The binder covers a helical surface of the PTS lactose/cellobiose transporter subunit IIA from Bacillota, where exposed methionine, isoleucine and tryptophan side chains lie among polar and charged neighbors. All structures and outcomes described here are computed by a model, and none is an experimental measurement.

Target sequence: MSNNEYLTSISMKIIWHSGNARTKANKALDELAEHKFDRAKELMEEARNEIILAHQAQTKIIQEEASGEHYEPSLLFSHAQDTLMTIMSELNITEKLIMLFETLENKR

Starting antibody Fv: VH: QVQLQESGPGLVKPSQTLSLTCSFSGFSIANIDSAEGWIRQPSGKGLEWLAHIYAGDLAFYNPSLKSRLTISKDTSKNQVSLKITSVTAADTAVYFCAHQNLEDRNINYWGQGTLVTVSS VL: DIQMTQSTSSLSASVGDRVTITCRASQSINGYFNWYQQKPGKAVKLLIYYATNLASGVPSRFSGSGSGTDYTLTISSLQQEDFATYFCQQNSFQSSTFGQGTKLEIK

Binder residues carry the prefix H: for the heavy chain or L: for the light chain, and are numbered sequentially along each. Residues without a prefix belong to the target.

At the start, CDR-H3 lies across the stretch from I15 to T23. The other heavy-chain loops reach M12, L76 and H79, while aromatic light-chain residues meet K13, W16, N20 and their neighbors. Each design is made from and compared with the running best, initially this Fv.

## Design 1: H:I32→Y

The CDR-H1 edit H:I32→Y is computed to be strongly unfavorable and is dropped. Isoleucine rests against L76 and H79, but the tyrosine variant cannot be placed reliably on the target. The cause of the loss is therefore unclear, and a lack of room cannot be assumed.

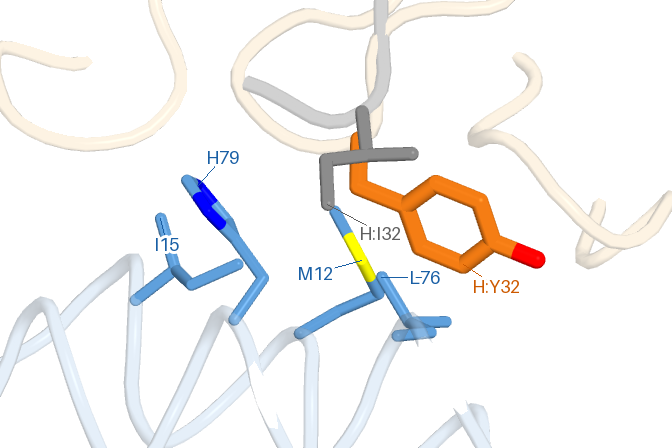
H:I32→Y laid onto the earlier pose, with the old side chain in gray, the new one in orange, and target residues M12, I15, L76 and H79 in blue. Dashes in these pictures mark polar contacts in a single prediction; the text follows the consensus of the predictions, so the two can differ.

## Design 2: H:L102→F

In CDR-H3, H:L102→F is computed to be strongly unfavorable, so leucine stays. Leucine lies against the nonpolar side chains of I15 and W16. A rigid, larger ring may fit this spot poorly, although the variant's pose is too uncertain to show it.

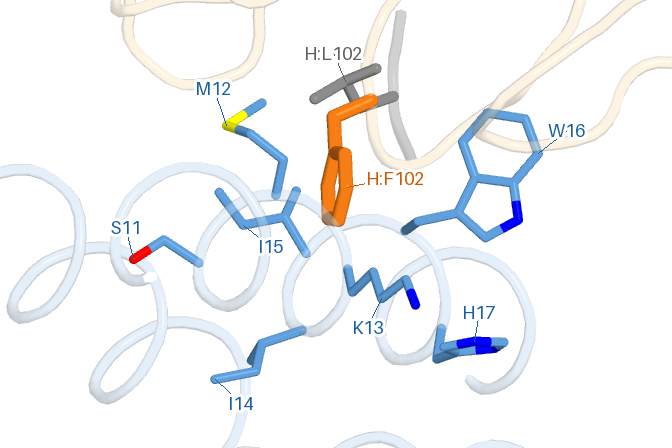
H:L102→F overlaid on the earlier pose, beside target residues S11 through H17.

## Design 3: L:Q94→E

L:Q94→E, in CDR-L3, is computed to be strongly favorable and gives the new running best. Glutamine has no consistent target contact, whereas glutamate just reaches K13. Attraction between their opposite charges is a plausible contribution, though so light a contact may not explain the whole gain.

The heavy chain also adjusts. H:A55 meets M12, and H:E103 trades its G19 contact and backbone hydrogen bond with T23 for packing and a hydrogen bond with T83. H:R105 stops packing against N20.

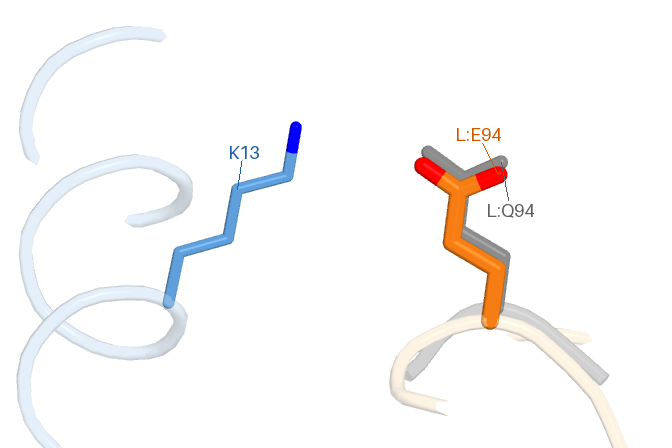
L:Q94→E beside target residue K13.

## Design 4: L:Y32→S

The edit L:Y32→S in CDR-L1 is computed to be favorable and is carried forward. The tyrosine hydrogen-bonds to N20 and E50 in the starting Fv, but only grazes W16 and N20 in the running best. Serine keeps a faint contact with W16.

Removing an underused ring may let neighboring loops settle. The contacts themselves do not explain the gain, since the H:E103 salt bridge with R22 and the L:Y50 hydrogen bond to E50 both disappear.

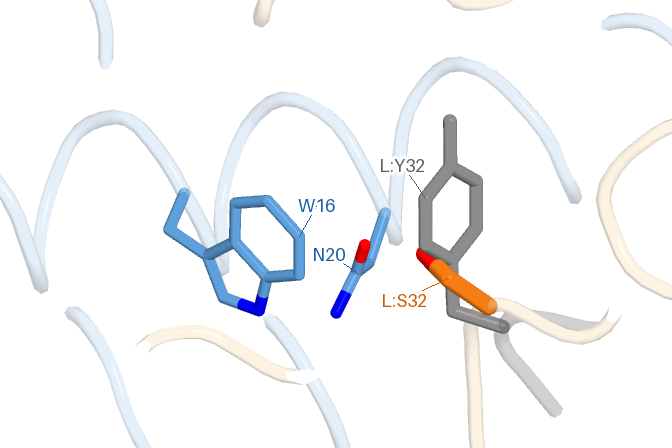
L:Y32→S with target residues W16 and N20.

## Design 5: L:F93→Y

Adding a hydroxyl in CDR-L3 through L:F93→Y is computed to be unfavorable, and phenylalanine is retained. Both rings lie against M12, K13 and W16. Tyrosine adds a hydrogen bond to the S9 backbone, while L:N30 bonds to E50 and H:E103 regains its salt bridge with R22. Stripping water from the hydroxyl may cost more than these new bonds return.

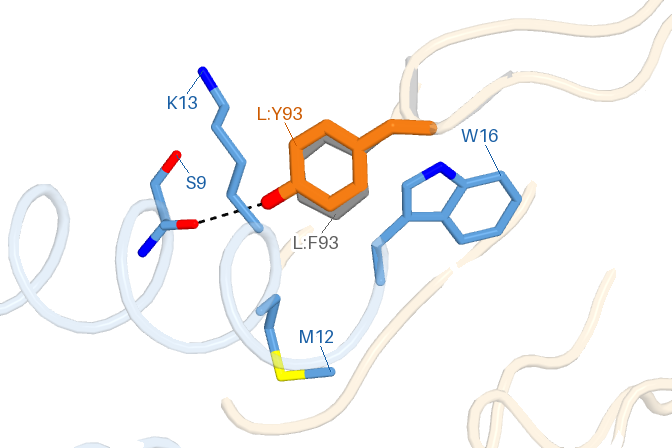
L:F93→Y among target residues S9, M12, K13 and W16.

## Design 6: H:Q100→H and L:N53→S

Together, H:Q100→H in CDR-H3 and L:N53→S in CDR-L2 are computed to be unfavorable, and neither is kept. Histidine, like glutamine, only brushes W16. The light-chain asparagine hydrogen-bonds to the T23 backbone and leans on K27, whereas the shorter serine retains just a marginal K27 contact. H:E103 recovers its salt bridge with R22. This design alone cannot assign the loss to either edit.

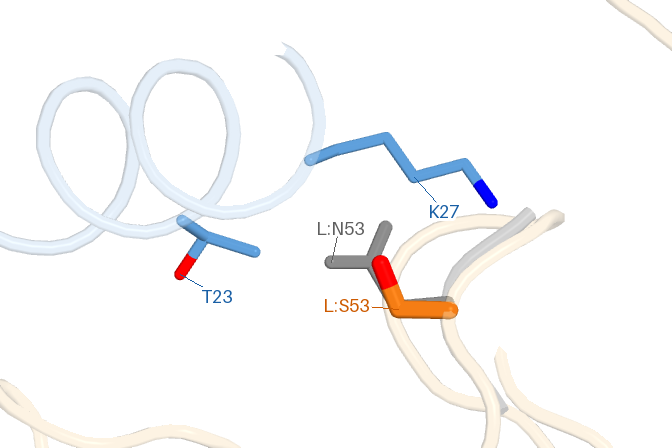
L:N53→S near target residues T23 and K27.

## Design 7: H:R105→P and L:S32→Y

The combination of H:R105→P in CDR-H3 and L:S32→Y in CDR-L1 is computed to be strongly unfavorable and is discarded. Arginine lies along W16 and hydrogen-bonds to its backbone and to N20. Proline cannot donate such bonds and only skims T23, while the restored tyrosine grazes H17 instead of W16.

H:E103 regains the R22 salt bridge but loses hydrogen bonds with R22 and T83, and L:T52 loses its backbone bond to K27. Both edits may contribute to the decline.

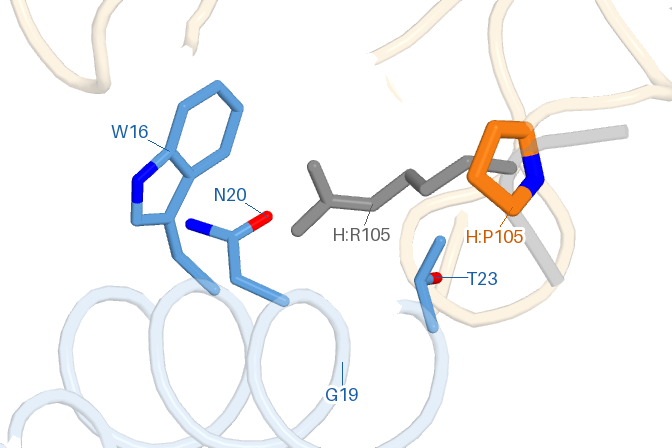
H:R105→P with target residues W16, G19, N20 and T23.

## Design 8: H:I32→L and H:E103→L

Pairing H:I32→L in CDR-H1 with H:E103→L in CDR-H3 is computed to be favorable, and both enter the running best. H:L32 covers L76 and H79 as isoleucine does. H:L103 gives up glutamate's hydrogen bond to T83 but still packs there, keeps the backbone hydrogen bond with R22, and adds contact with I15.

A nonpolar side chain plausibly suits the space between I15 and T83, although the effects of the two edits are not separated.

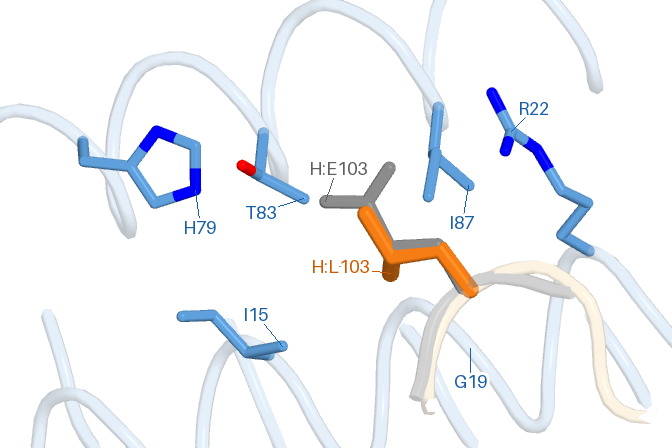
H:E103→L among target residues including I15, R22, T83 and I87.

## Design 9: L:N53→S

On its own, L:N53→S is computed to be neutral, leaving the running best unchanged. Asparagine's packing against K27 dwindles to a light touch with serine. This hints that H:Q100→H causes the loss in design 6, but the inference is tentative because the asparagine here has no bond to T23 to lose.

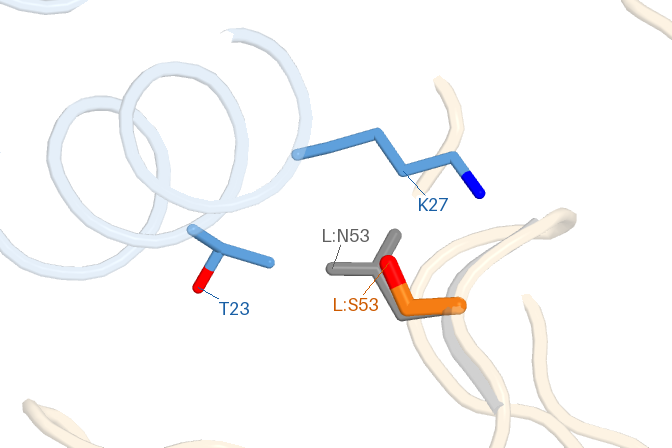
L:N53→S beside target residues T23 and K27.

## Design 10: H:L32→Y and L:N91→I

H:L32→Y in CDR-H1 and L:N91→I in CDR-L3 are jointly computed to be neutral and are not adopted. Tyrosine extends the L76 and H79 contacts to L75, and isoleucine packs against W16, which asparagine scarcely reaches. The added contact brings no net benefit. Given design 1, tolerance of this tyrosine appears to depend on the surrounding sequence.

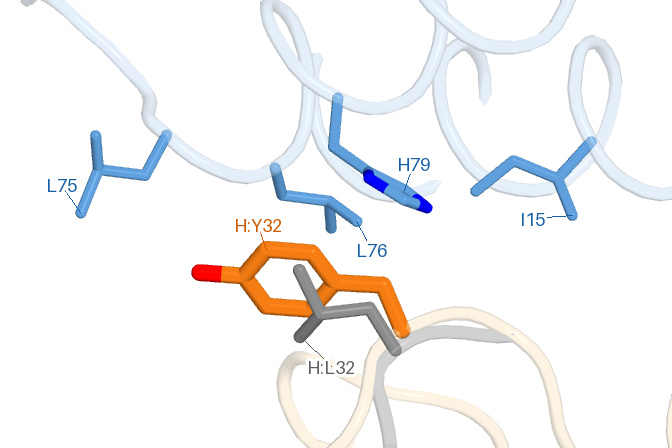
H:L32→Y with target residues I15, L75, L76 and H79.

## Design 11: L:Y50→G

Removing a CDR-L2 side chain with L:Y50→G is computed to make little difference, and tyrosine stays. Its ring covers N20, T23 and K24, whereas glycine hardly meets T23. Neighbors may compensate, as L:T52 now packs against K27 and L:N53 hydrogen-bonds to the T23 backbone.

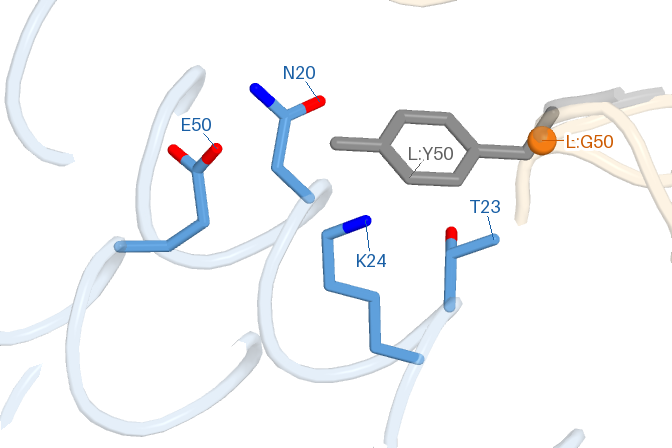
L:Y50→G near target residues N20, T23, K24 and E50.

## Design 12: L:F93→L

In CDR-L3, L:F93→L is computed to be neutral and is not carried forward. Leucine preserves phenylalanine's contacts with M12, K13 and W16. Together with the tyrosine result, this suggests that the site prefers a nonpolar side chain but does not require a ring.

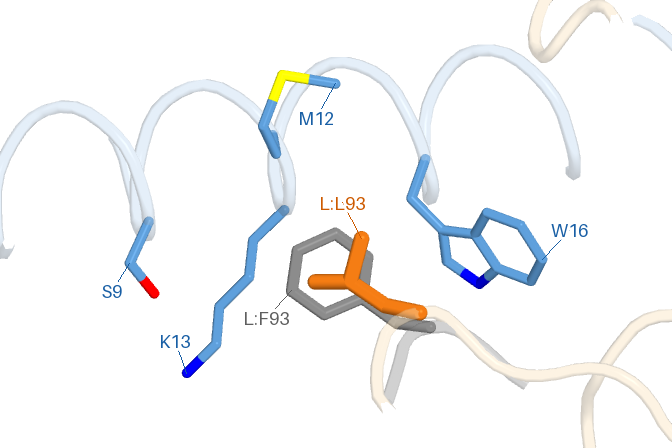
L:F93→L among target residues S9, M12, K13 and W16.

## Design 13: H:R105→S

The CDR-H3 edit H:R105→S is computed to be unfavorable, so arginine remains. Serine packs and hydrogen-bonds at T23, abandoning arginine's contacts with W16 and N20. H:L103 also loses its packing against I15 and T83, and L:T52 exchanges its K27 bond for one to R39.

New contacts from H:Y54 to W16 and from L:Y50 to N20 apparently fall short of compensating. Arginine's reach may help seat the whole loop.

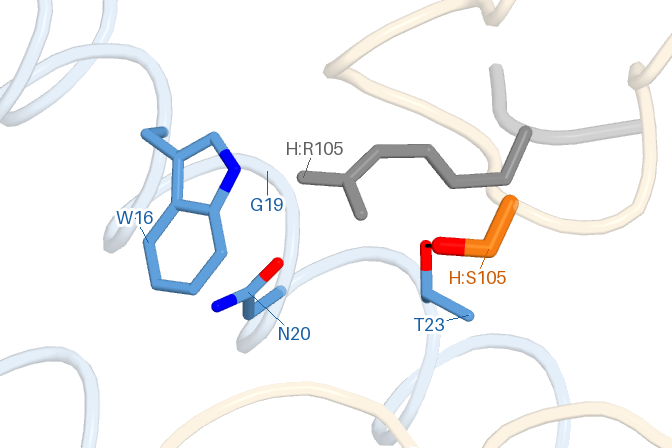
H:R105→S with target residues W16, G19, N20 and T23.

## Design 14: H:R105→P

Made alone, H:R105→P is computed to be unfavorable and is set aside. Proline rests on T23 and supplies none of arginine's bonds to W16 and N20. L:Y50 gains a hydrogen bond to N20 but leaves K24, H:L103 loses I15, and L:T52 loses its K27 bond.

The parallel with serine points to the missing arginine interactions as the likely cause. The steeper loss in design 7 may reflect its additional tyrosine, though the backgrounds differ.

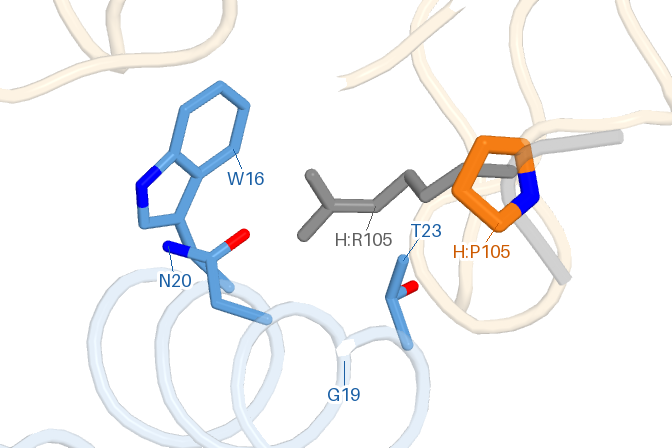
H:R105→P beside target residues W16, G19, N20 and T23.

## Design 15: H:L32→W and L:T52→Q

Combining H:L32→W in CDR-H1 with L:T52→Q in CDR-L2 is computed to be neutral, and the running best stands. Tryptophan adds L75 to leucine's contacts with L76 and H79. Glutamine retains threonine's backbone bond to K27, packs against that lysine and hydrogen-bonds to R39. The cost of ordering and desolvating larger side chains may offset these additions.

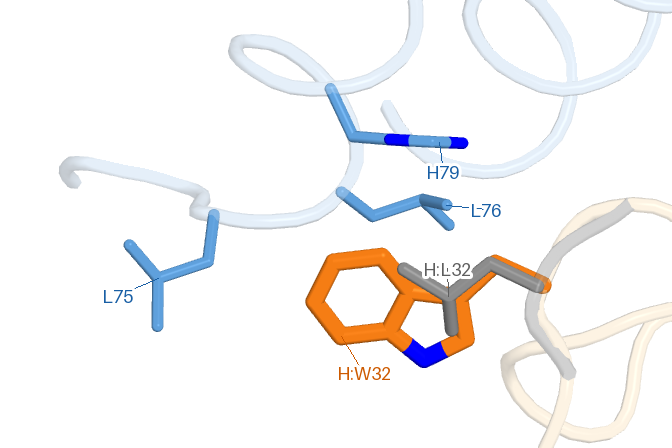
H:L32→W with target residues L75, L76 and H79.

## Design 16: L:N30→E

L:N30→E, in CDR-L1, is computed to have no clear effect and is not kept. Asparagine is at the limit of contact with N20 and E50, and glutamate only grazes E50. The position is probably exposed enough for water to screen the like charges.

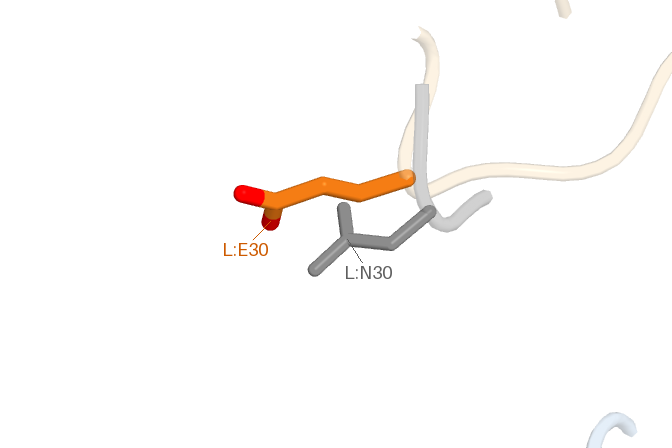
L:N30→E, with no target residue close enough to be drawn.

## Design 17: H:D33→S

The CDR-H1 edit H:D33→S is computed to be neutral, and aspartate is retained. Serine loses aspartate's packing against I15 and H79 but keeps a hydrogen bond to H79. That bond may be all this position needs, with the negative charge dispensable.

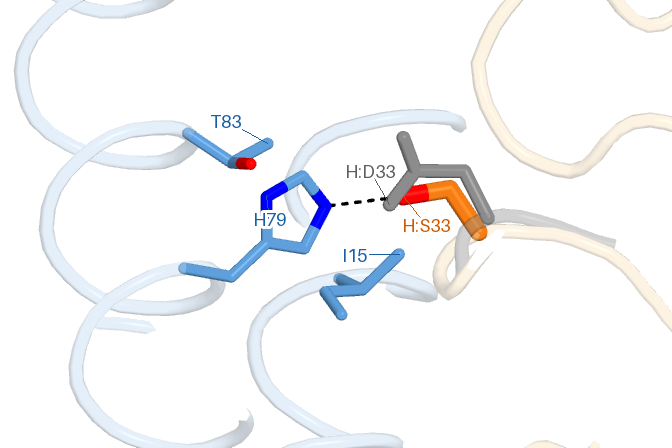
H:D33→S near target residues I15, H79 and T83.

## The overall best

Design 8 is the overall best, carrying H:I32→L, H:E103→L, L:Y32→S and L:Q94→E. It is computed to be strongly favorable relative to the start, and its interface is predicted with confidence.

Final sequence: VH: QVQLQESGPGLVKPSQTLSLTCSFSGFSIANLDSAEGWIRQPSGKGLEWLAHIYAGDLAFYNPSLKSRLTISKDTSKNQVSLKITSVTAADTAVYFCAHQNLLDRNINYWGQGTLVTVSS VL: DIQMTQSTSSLSASVGDRVTITCRASQSINGSFNWYQQKPGKAVKLLIYYATNLASGVPSRFSGSGSGTDYTLTISSLQQEDFATYFCQQNSFESSTFGQGTKLEIK

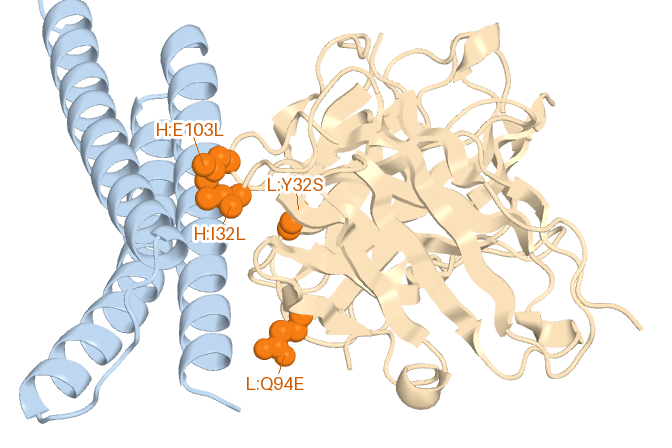
The whole final complex, with the target in pale blue, the binder in pale orange, and side chains that differ from the start as orange spheres.

## What the target wants

The predictions favor nonpolar cover over M12, I15 and W16. H:L102 sits against I15 and W16, phenylalanine or leucine at L:93 spans M12, K13 and W16, and the unvaried H:Y54 and H:L58 also meet M12. Leucines at H:32 and H:103, favored as a pair, extend this cover over L76, H79 and T83.

Around that patch, the predictions favor arginine at H:105 to bond with N20 and the W16 backbone, glutamate at L:94 near K13, and a small serine over tyrosine at L:32. Either aspartate or serine at H:33 serves as a hydrogen-bond partner for H79. L:30 and the CDR-L2 positions tried appear more permissive.

The changes to avoid are phenylalanine at H:102, a ring hydroxyl at L:93, and serine or proline at H:105. Large aromatics at H:32 and histidine at H:100 warrant caution. Extra contacts at the rim, including a salt bridge to R22, do not reliably improve predicted binding, so preserving the nonpolar cover and the arginine beside W16 takes priority.